A nanobody against a Nocardioides NIPSNAP family protein

The surface this nanobody covered on its target, a NIPSNAP family containing protein from Nocardioides, was an exposed beta strand and the helices and loops beside it. Structures and changes in binding alike came from computer prediction, with nothing measured at the bench.

Target: MQLRLRTYTLREGREAEFVERWNETLVPLRREVGFEVLGSWFSAATREFVWIVGWPGEGDYDAAEQAYYDSPLRAQVPWDAAEYVEAVDIRAVDDVFTAR

Starting nanobody: QVQLVESGGGSVQAGGSLRLSCVASGDTSKIQNMGWFRQAPGKEREGVAALRTKDGTTYYADSVKGRFTVSLDNAKNTVYLQMNSLKPEDTALYYCAATSVIIKSLNSLAAAQYWGQGTQVTVSA

A model of the two together, with the target as the first chain:
Amino acid sequence: MQLRLRTYTLREGREAEFVERWNETLVPLRREVGFEVLGSWFSAATREFVWIVGWPGEGDYDAAEQAYYDSPLRAQVPWDAAEYVEAVDIRAVDDVFTAR
Amino acid sequence: QVQLVESGGGSVQAGGSLRLSCVASGDTSKIQNMGWFRQAPGKEREGVAALRTKDGTTYYADSVKGRFTVSLDNAKNTVYLQMNSLKPEDTALYYCAATSVIIKSLNSLAAAQYWGQGTQVTVSA
Repeated sequence: MQLRLRTYTLREGREAEFVERWNETLVPLRREVGFEVLGSWFSAATREFVWIVGWPGEGDYDAAEQAYYDSPLRAQVPWDAAEYVEAVDIRAVDDVFTAR
Repeated sequence: QVQLVESGGGSVQAGGSLRLSCVASGDTSKIQNMGWFRQAPGKEREGVAALRTKDGTTYYADSVKGRFTVSLDNAKNTVYLQMNSLKPEDTALYYCAATSVIIKSLNSLAAAQYWGQGTQVTVSA
């Protein structure tokens, strides 16, 4: 499964609202189009929201992500991530946790 | 809304040079980063170069450092990719991308809200 580690620096004072909107809106939408959401974490000290999303389907992750952002479903989200997110870091990562 | 239009692709022999251009139009005041991705047939899309529009911070893939230069003309809302010492491995479809959030790494340009249609670069051995 192709994974991305996504780290968002959240705007001060907008953290709780973003977490709520992410849980209520973005997670179900990612799942509906075929992504897996593996987990999410928040560092209060750095205001960083960290989450891992995977593409288990056929084809390239970046193609699936582009289709997600181009979809009518994503276009209907009534808020913009830029209202909550100051900066973003996205990395391709491998699952190395074999001792589960 | 922001629209991005690439130009400057083409065919060149190894060792040659090309300059890609990407003109941004629409609500360009919200753009925080602009840059370039590329995709060769059968490969994942990879970040090539990016810059931060407010302070000029630049990012480059290791494979292009020293050969490619990203630059911005703010007056024209145009980002350029100067590609020198081209290799066959640089053959790809090159996409312009723009973000409304700050990126902290080149690959984070993949979160861009705005994408061009791409311009083909072909480098012959």

Numbering is sequential along each chain rather than by antibody convention. Initially, the binder's CDR3 loop paired its backbone with target Glu86 and Val88, while its framework lay against target Asp60 and Gln66. Each design was made from the reference, meaning the best so far, and compared with it. Edited residues are always the binder's, and the residues they touch are the target's.

The first design, K30R, replaced a CDR1 lysine that had no persistent contact. Relative to the start, it made the nanobody a better predicted binder and became the reference. Arg30 formed a salt bridge with target Glu83, probably helped by its longer reach, and binder Gln113 gained a hydrogen bond to target Asp80.

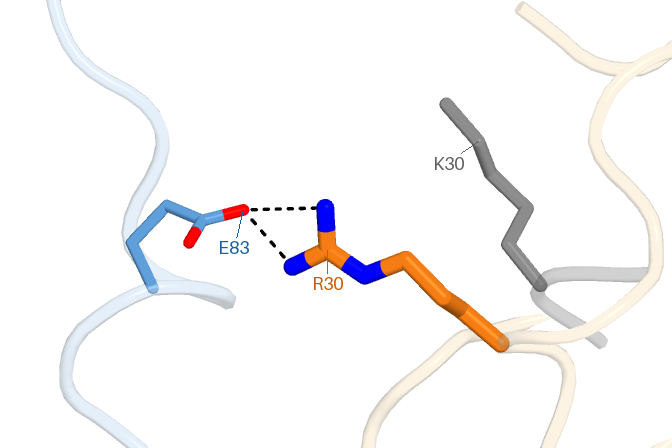
K30R beside Glu83, with the old side chain gray, the new one orange and the target residue blue. Only one of the repeated predictions is pictured each time, with dashes for its possible hydrogen bonds; some don't hold up in repeat predictions, and the text doesn't count them.

S105K/A111V changed a serine hydrogen-bonded to Asp89 and an alanine that grazed Arg6, Tyr69 and Ile90. In a word, the prediction was worse, and the reference stood. Lys105 gave up that bond and lay against target Arg91, suggesting charge repulsion, though Val111, still only loosely in contact, may have contributed.

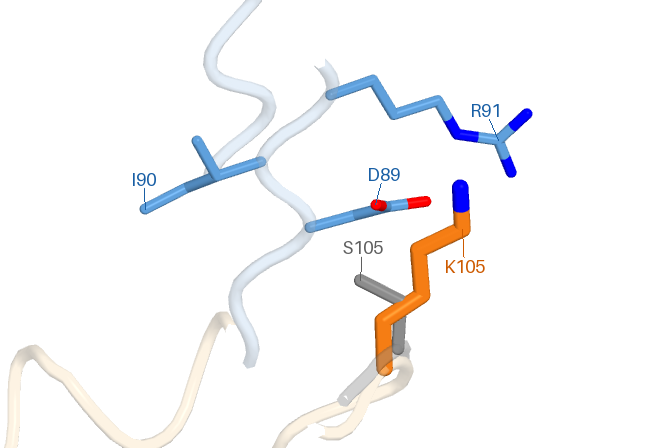
S105K with target Asp89, Ile90 and Arg91.

I103V/A110R altered an isoleucine that brushed Val88 and an alanine with no regular partner. The modelled association seemed to improve, and both edits were kept. Val103 settled against Val88 and Arg110 formed a salt bridge with Asp62 on a target helix, although binder Ser105 lost its bond to Asp89. Either closer packing or charge pairing could explain the gain.

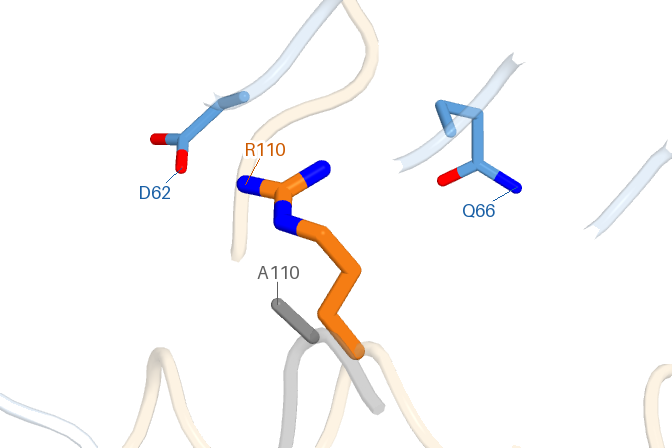
A110R with target Asp62 and Gln66.

S105N replaced that serine, which now only skimmed Asp89 and Ile90. It gave a better predicted binder than the reference and was carried forward. Asn105 hydrogen-bonded to Asp89 and the backbone of Ile90. Its longer, neutral amide presumably spanned the gap without bringing a positive charge near target Arg91.

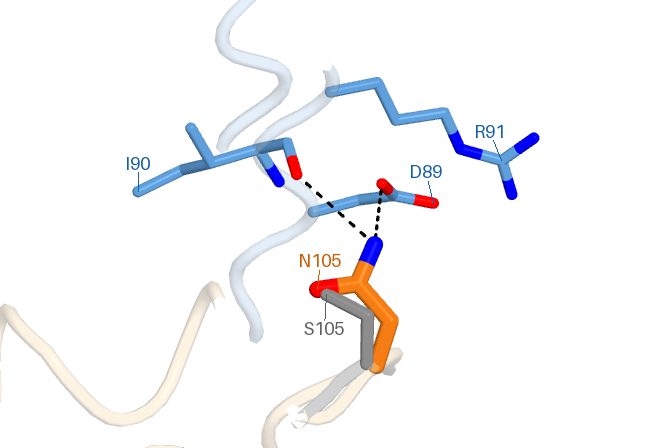
S105N with target Asp89, Ile90 and Arg91.

In I102T/Q113E, the isoleucine had covered Ala87 while pairing its backbone with Glu86 and Val88, and the glutamine had bonded to Asp80 and touched Ala82. The computed verdict was worse, so neither edit stayed. Thr102 kept the same contacts, whereas Glu113 lost the glutamine's and put an acid beside Asp80. Repulsion there or a less hydrophobic cover for Ala87 might have been responsible.

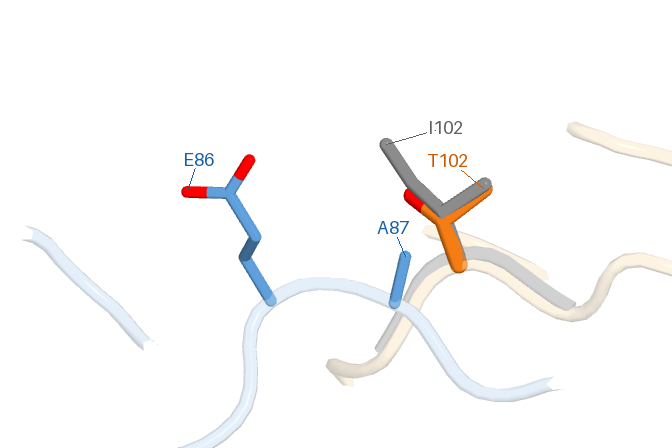
I102T with target Glu86 and Ala87.

R110K exchanged the arginine that both leaned on Asp62 and formed a salt bridge with it. The predicted association seemed to deteriorate, and arginine stayed. Lysine preserved the bridge but lost the packing, which suggested that charge alone was not enough here.

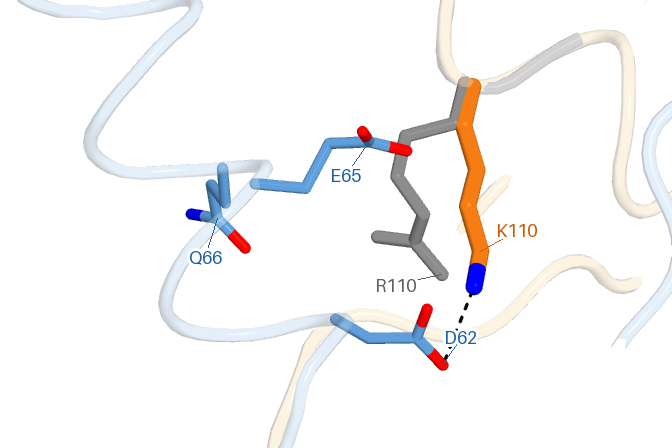
R110K with target Asp62, Glu65 and Gln66.

I102M/V103F changed the neighbours resting on Ala87 and Val88. Relative to the reference, it made a far poorer predicted binder and was discarded. The new residues kept their partners, but other contacts disappeared, including binder Arg45 against target Gln66 and binder Lys104's packing with Val88. The different shapes may have shifted the binder, though neither edit could be singled out.

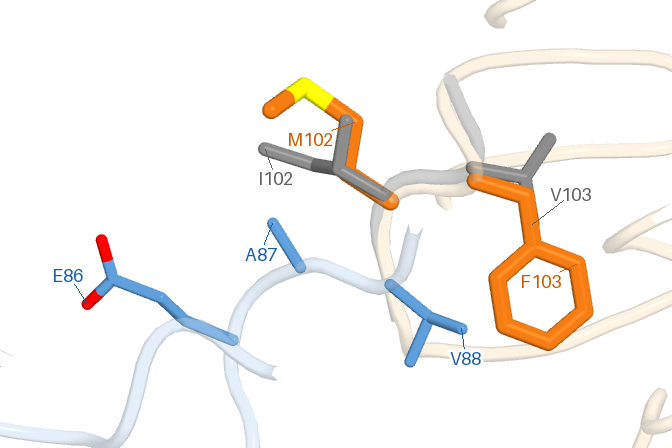
I102M/V103F with target Glu86, Ala87 and Val88.

V101I enlarged a valine nestled among Ala82, Ala87 and Val88. I would sum up the prediction as neutral, and the reference was unchanged. Ile101 also reached Val85, while binder Ser100 lost a backbone hydrogen bond to target Arg11, so the effects may have cancelled.

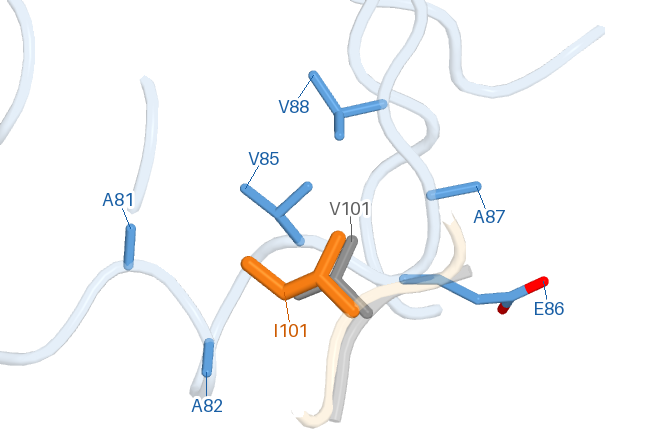
V101I with target Ala81, Ala82 and Val85 through Val88.

S108A/Q113D replaced a serine bonded to the Ile90 backbone and the glutamine contacting Asp80 and Ala82. Modelled binding appeared to weaken, and the pair was dropped. Ala108 lay against Val88 and Ile90, and Asp113 sat near the like-charged Asp80. Losing either residue's hydrogen bond, or adding that repulsion, could have mattered.

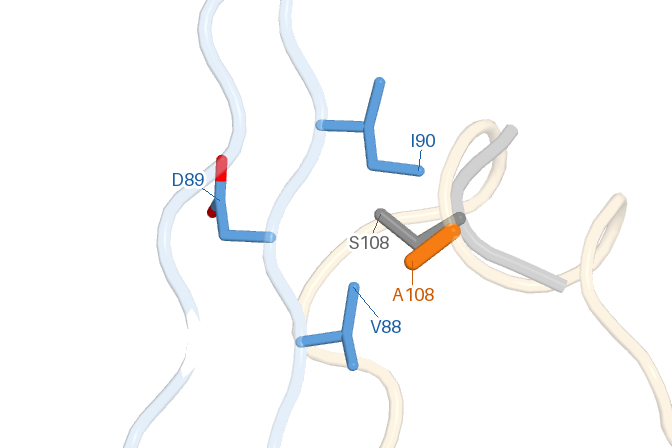
S108A with target Val88, Asp89 and Ile90.

K104V replaced a lysine that lay along Val88 and Asp89 and paired its backbone with Val88. This made a much poorer predicted binder than the reference, so lysine remained. Val104 touched only Asp89, and the backbone bond was gone. Valine usually suits strands, but here a short, branched side chain apparently disturbed the pairing.

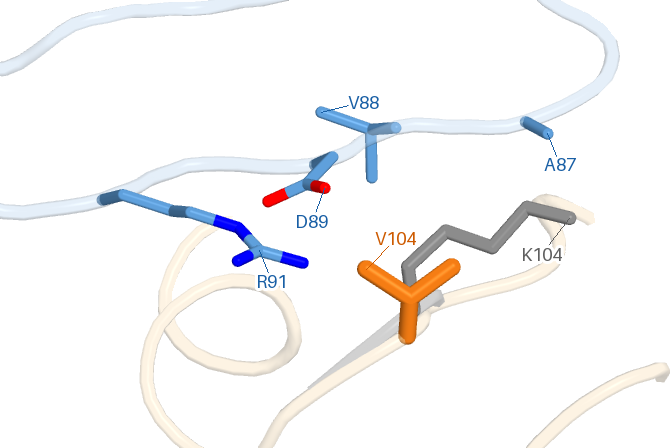
K104V with target Ala87, Val88, Asp89 and Arg91.

I102F/R110K changed the isoleucine over Ala87 and the arginine on Asp62. In brief, the prediction was far worse, and both edits were left behind. Phe102 kept the strand contacts, Lys110 kept only the salt bridge, and binder Lys104 lost its packing with Val88. Since R110K alone had cost less, the bulky ring probably added to the damage.

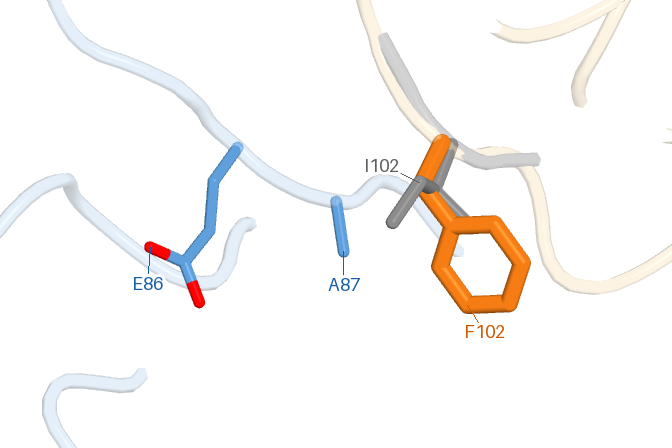
I102F with target Glu86 and Ala87.

S100K/V101I altered the serine with a backbone bond to Arg11 and the valine among Ala82, Ala87 and Val88. The computed association seemed to improve, giving a new reference. Ile101 added Ala81 and Val85 to its contacts, while Lys100 only grazed Arg11 and Ala82. V101I alone had been neutral, which pointed to the lysine or the combination. Lysine's sparse contacts explained little, though its charge may have suited this acidic neighbourhood.

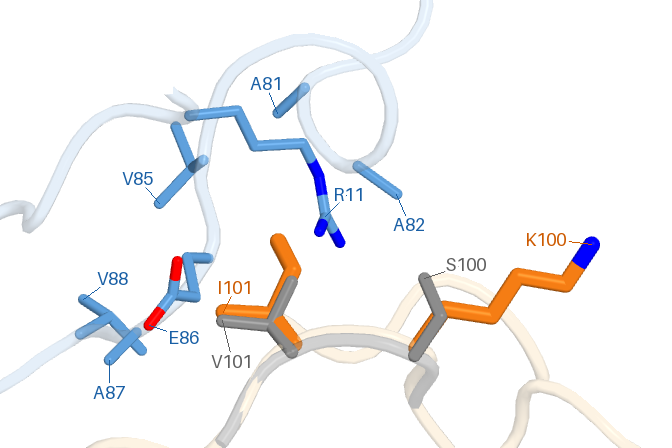
S100K/V101I with target Arg11, Ala81, Ala82 and Val85 through Val88.

S108A/A111M replaced the serine bonded to the Ile90 backbone and an alanine now resting on Tyr69. Against the reference, it made a better predicted binder and was adopted. Ala108 met Val88, Met111 reached Tyr8, Val88 and Ile90, and binder Asn107 took up a bond to the Ile90 backbone. Fuller coverage of this hydrophobic patch was the likely benefit, although methionine was never tried alone.

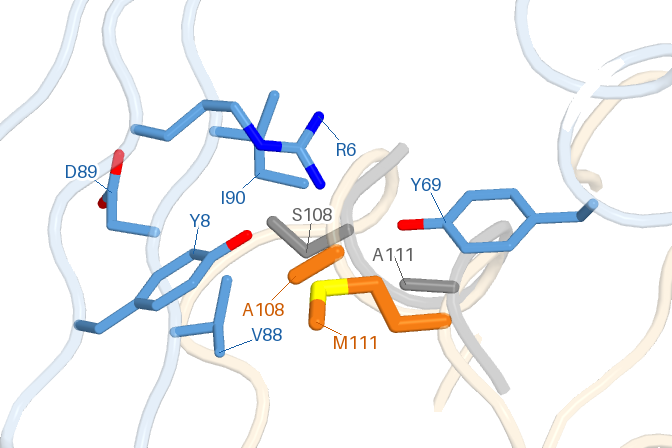
S108A/A111M with target Arg6, Tyr8, Tyr69 and Val88 through Ile90.

K104R/Q113D changed the strand-pairing lysine along Val88 and Asp89 and a glutamine that now touched only Ala82. The word for this prediction was neutral, and the reference stayed. Arg104 kept the backbone bond and added Ala87, consistent with a preference for long side chains. Asp113 again neared Asp80, at a cost that was presumably small or offset.

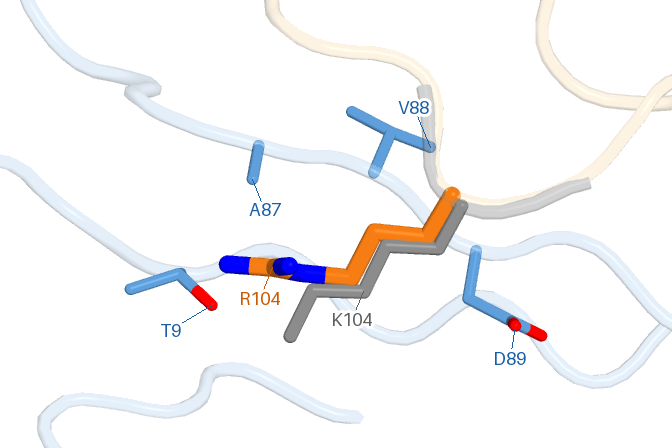
K104R with target Thr9, Ala87, Val88 and Asp89.

V103L/R110L replaced a valine now scarcely reaching Val88 and an arginine engaging Asp62, Glu65 and Gln66. The modelled association seemed to hold, and the edits were not taken up. Leu103 remained peripheral, while Leu110 lay against Tyr69 and Ile90 and binder Arg45 gained a salt bridge with target Asp70. These contacts may have compensated for the lost bridge to Asp62.

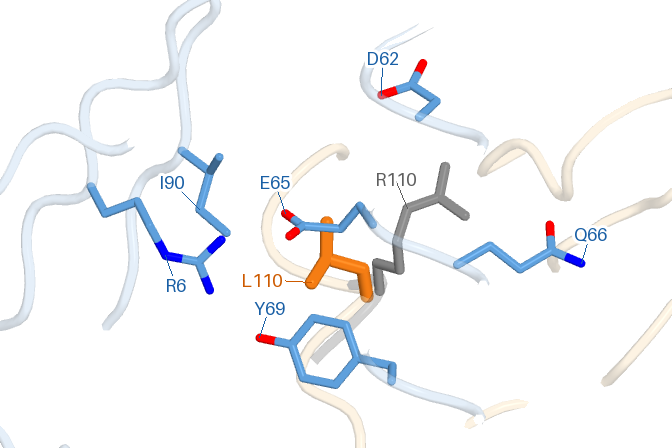
R110L with target Arg6, Asp62, Glu65, Gln66, Tyr69 and Ile90.

N105K replaced the asparagine bonded to Asp89 and the Ile90 backbone. It made a poorer predicted binder than the reference and was rejected. Lys105 kept the backbone bond but lost Asp89 and approached Arg91, while binder Asn107 let go of Ile90. As with the earlier lysine here, repulsion and lost hydrogen bonding were plausible causes.

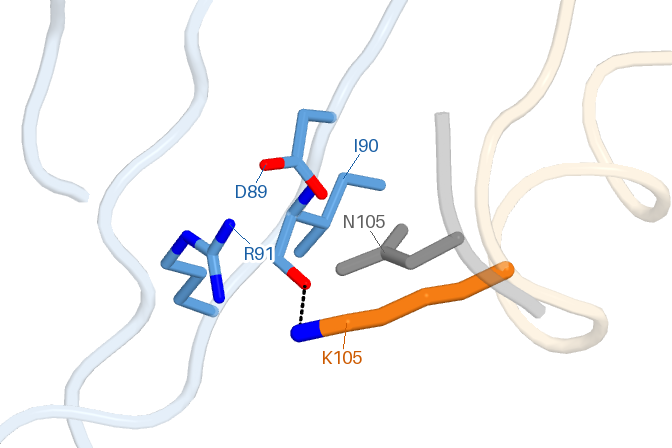
N105K with target Asp89, Ile90 and Arg91.

I101V/Q113D changed the isoleucine spanning Ala82, Val85, Ala87 and Val88 and the glutamine on Ala82. Put in a word, the prediction was neutral, leaving the reference in place. Val101 lost Ala87 and Asp113 faced Asp80, suggesting that this interface could absorb small changes at both positions.

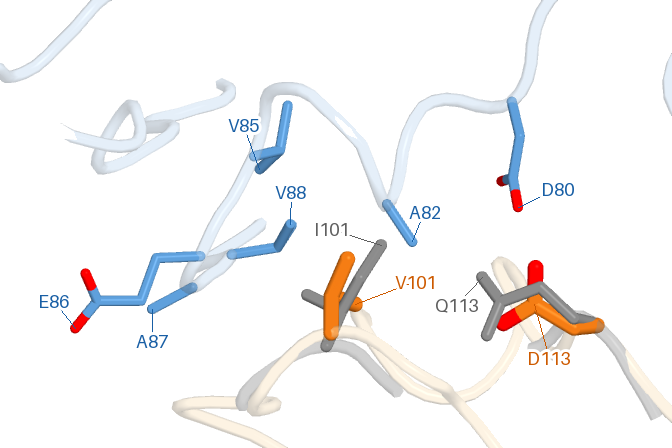
I101V/Q113D with target Asp80, Ala82 and Val85 through Val88.

The best design overall therefore carried K30R/S100K/V101I/I103V/S105N/S108A/A110R/A111M. It was predicted to bind far better than the start, with a confidently modelled interface in which binder Lys100 formed a salt bridge with target Asp80.

Final nanobody: QVQLVESGGGSVQAGGSLRLSCVASGDTSRIQNMGWFRQAPGKEREGVAALRTKDGTTYYADSVKGRFTVSLDNAKNTVYLQMNSLKPEDTALYYCAATKIIVKNLNALRMAQYWGQGTQVTVSA

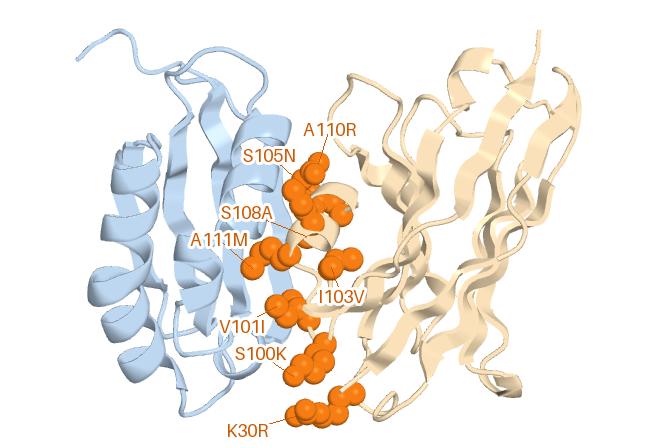
The final complex, with the target pale blue, the binder pale orange and side chains that differ from the start as orange spheres.

Against this target, the predictions favored a CDR3 whose backbone paired with the exposed strand through binder positions 102 and 104, with isoleucine at the former and a long lysine or arginine at the latter. Around that pairing they favored valine or isoleucine at 101, a neutral asparagine at 105 for target Asp89 and Ile90, and alanine at 108 together with methionine at 111 over the hydrophobic patch. Basic residues at binder positions 30, 100 and 110 suited the surrounding acids, although 110 appeared to need packing too: arginine beat lysine, and leucine was tolerated alongside V103L.

The predictions argued against valine at binder position 104, lysine at 105 beside target Arg91, and designs with phenylalanine at 102 or 103. An acid at 113, next to target Asp80, was sometimes tolerated but never part of an improvement.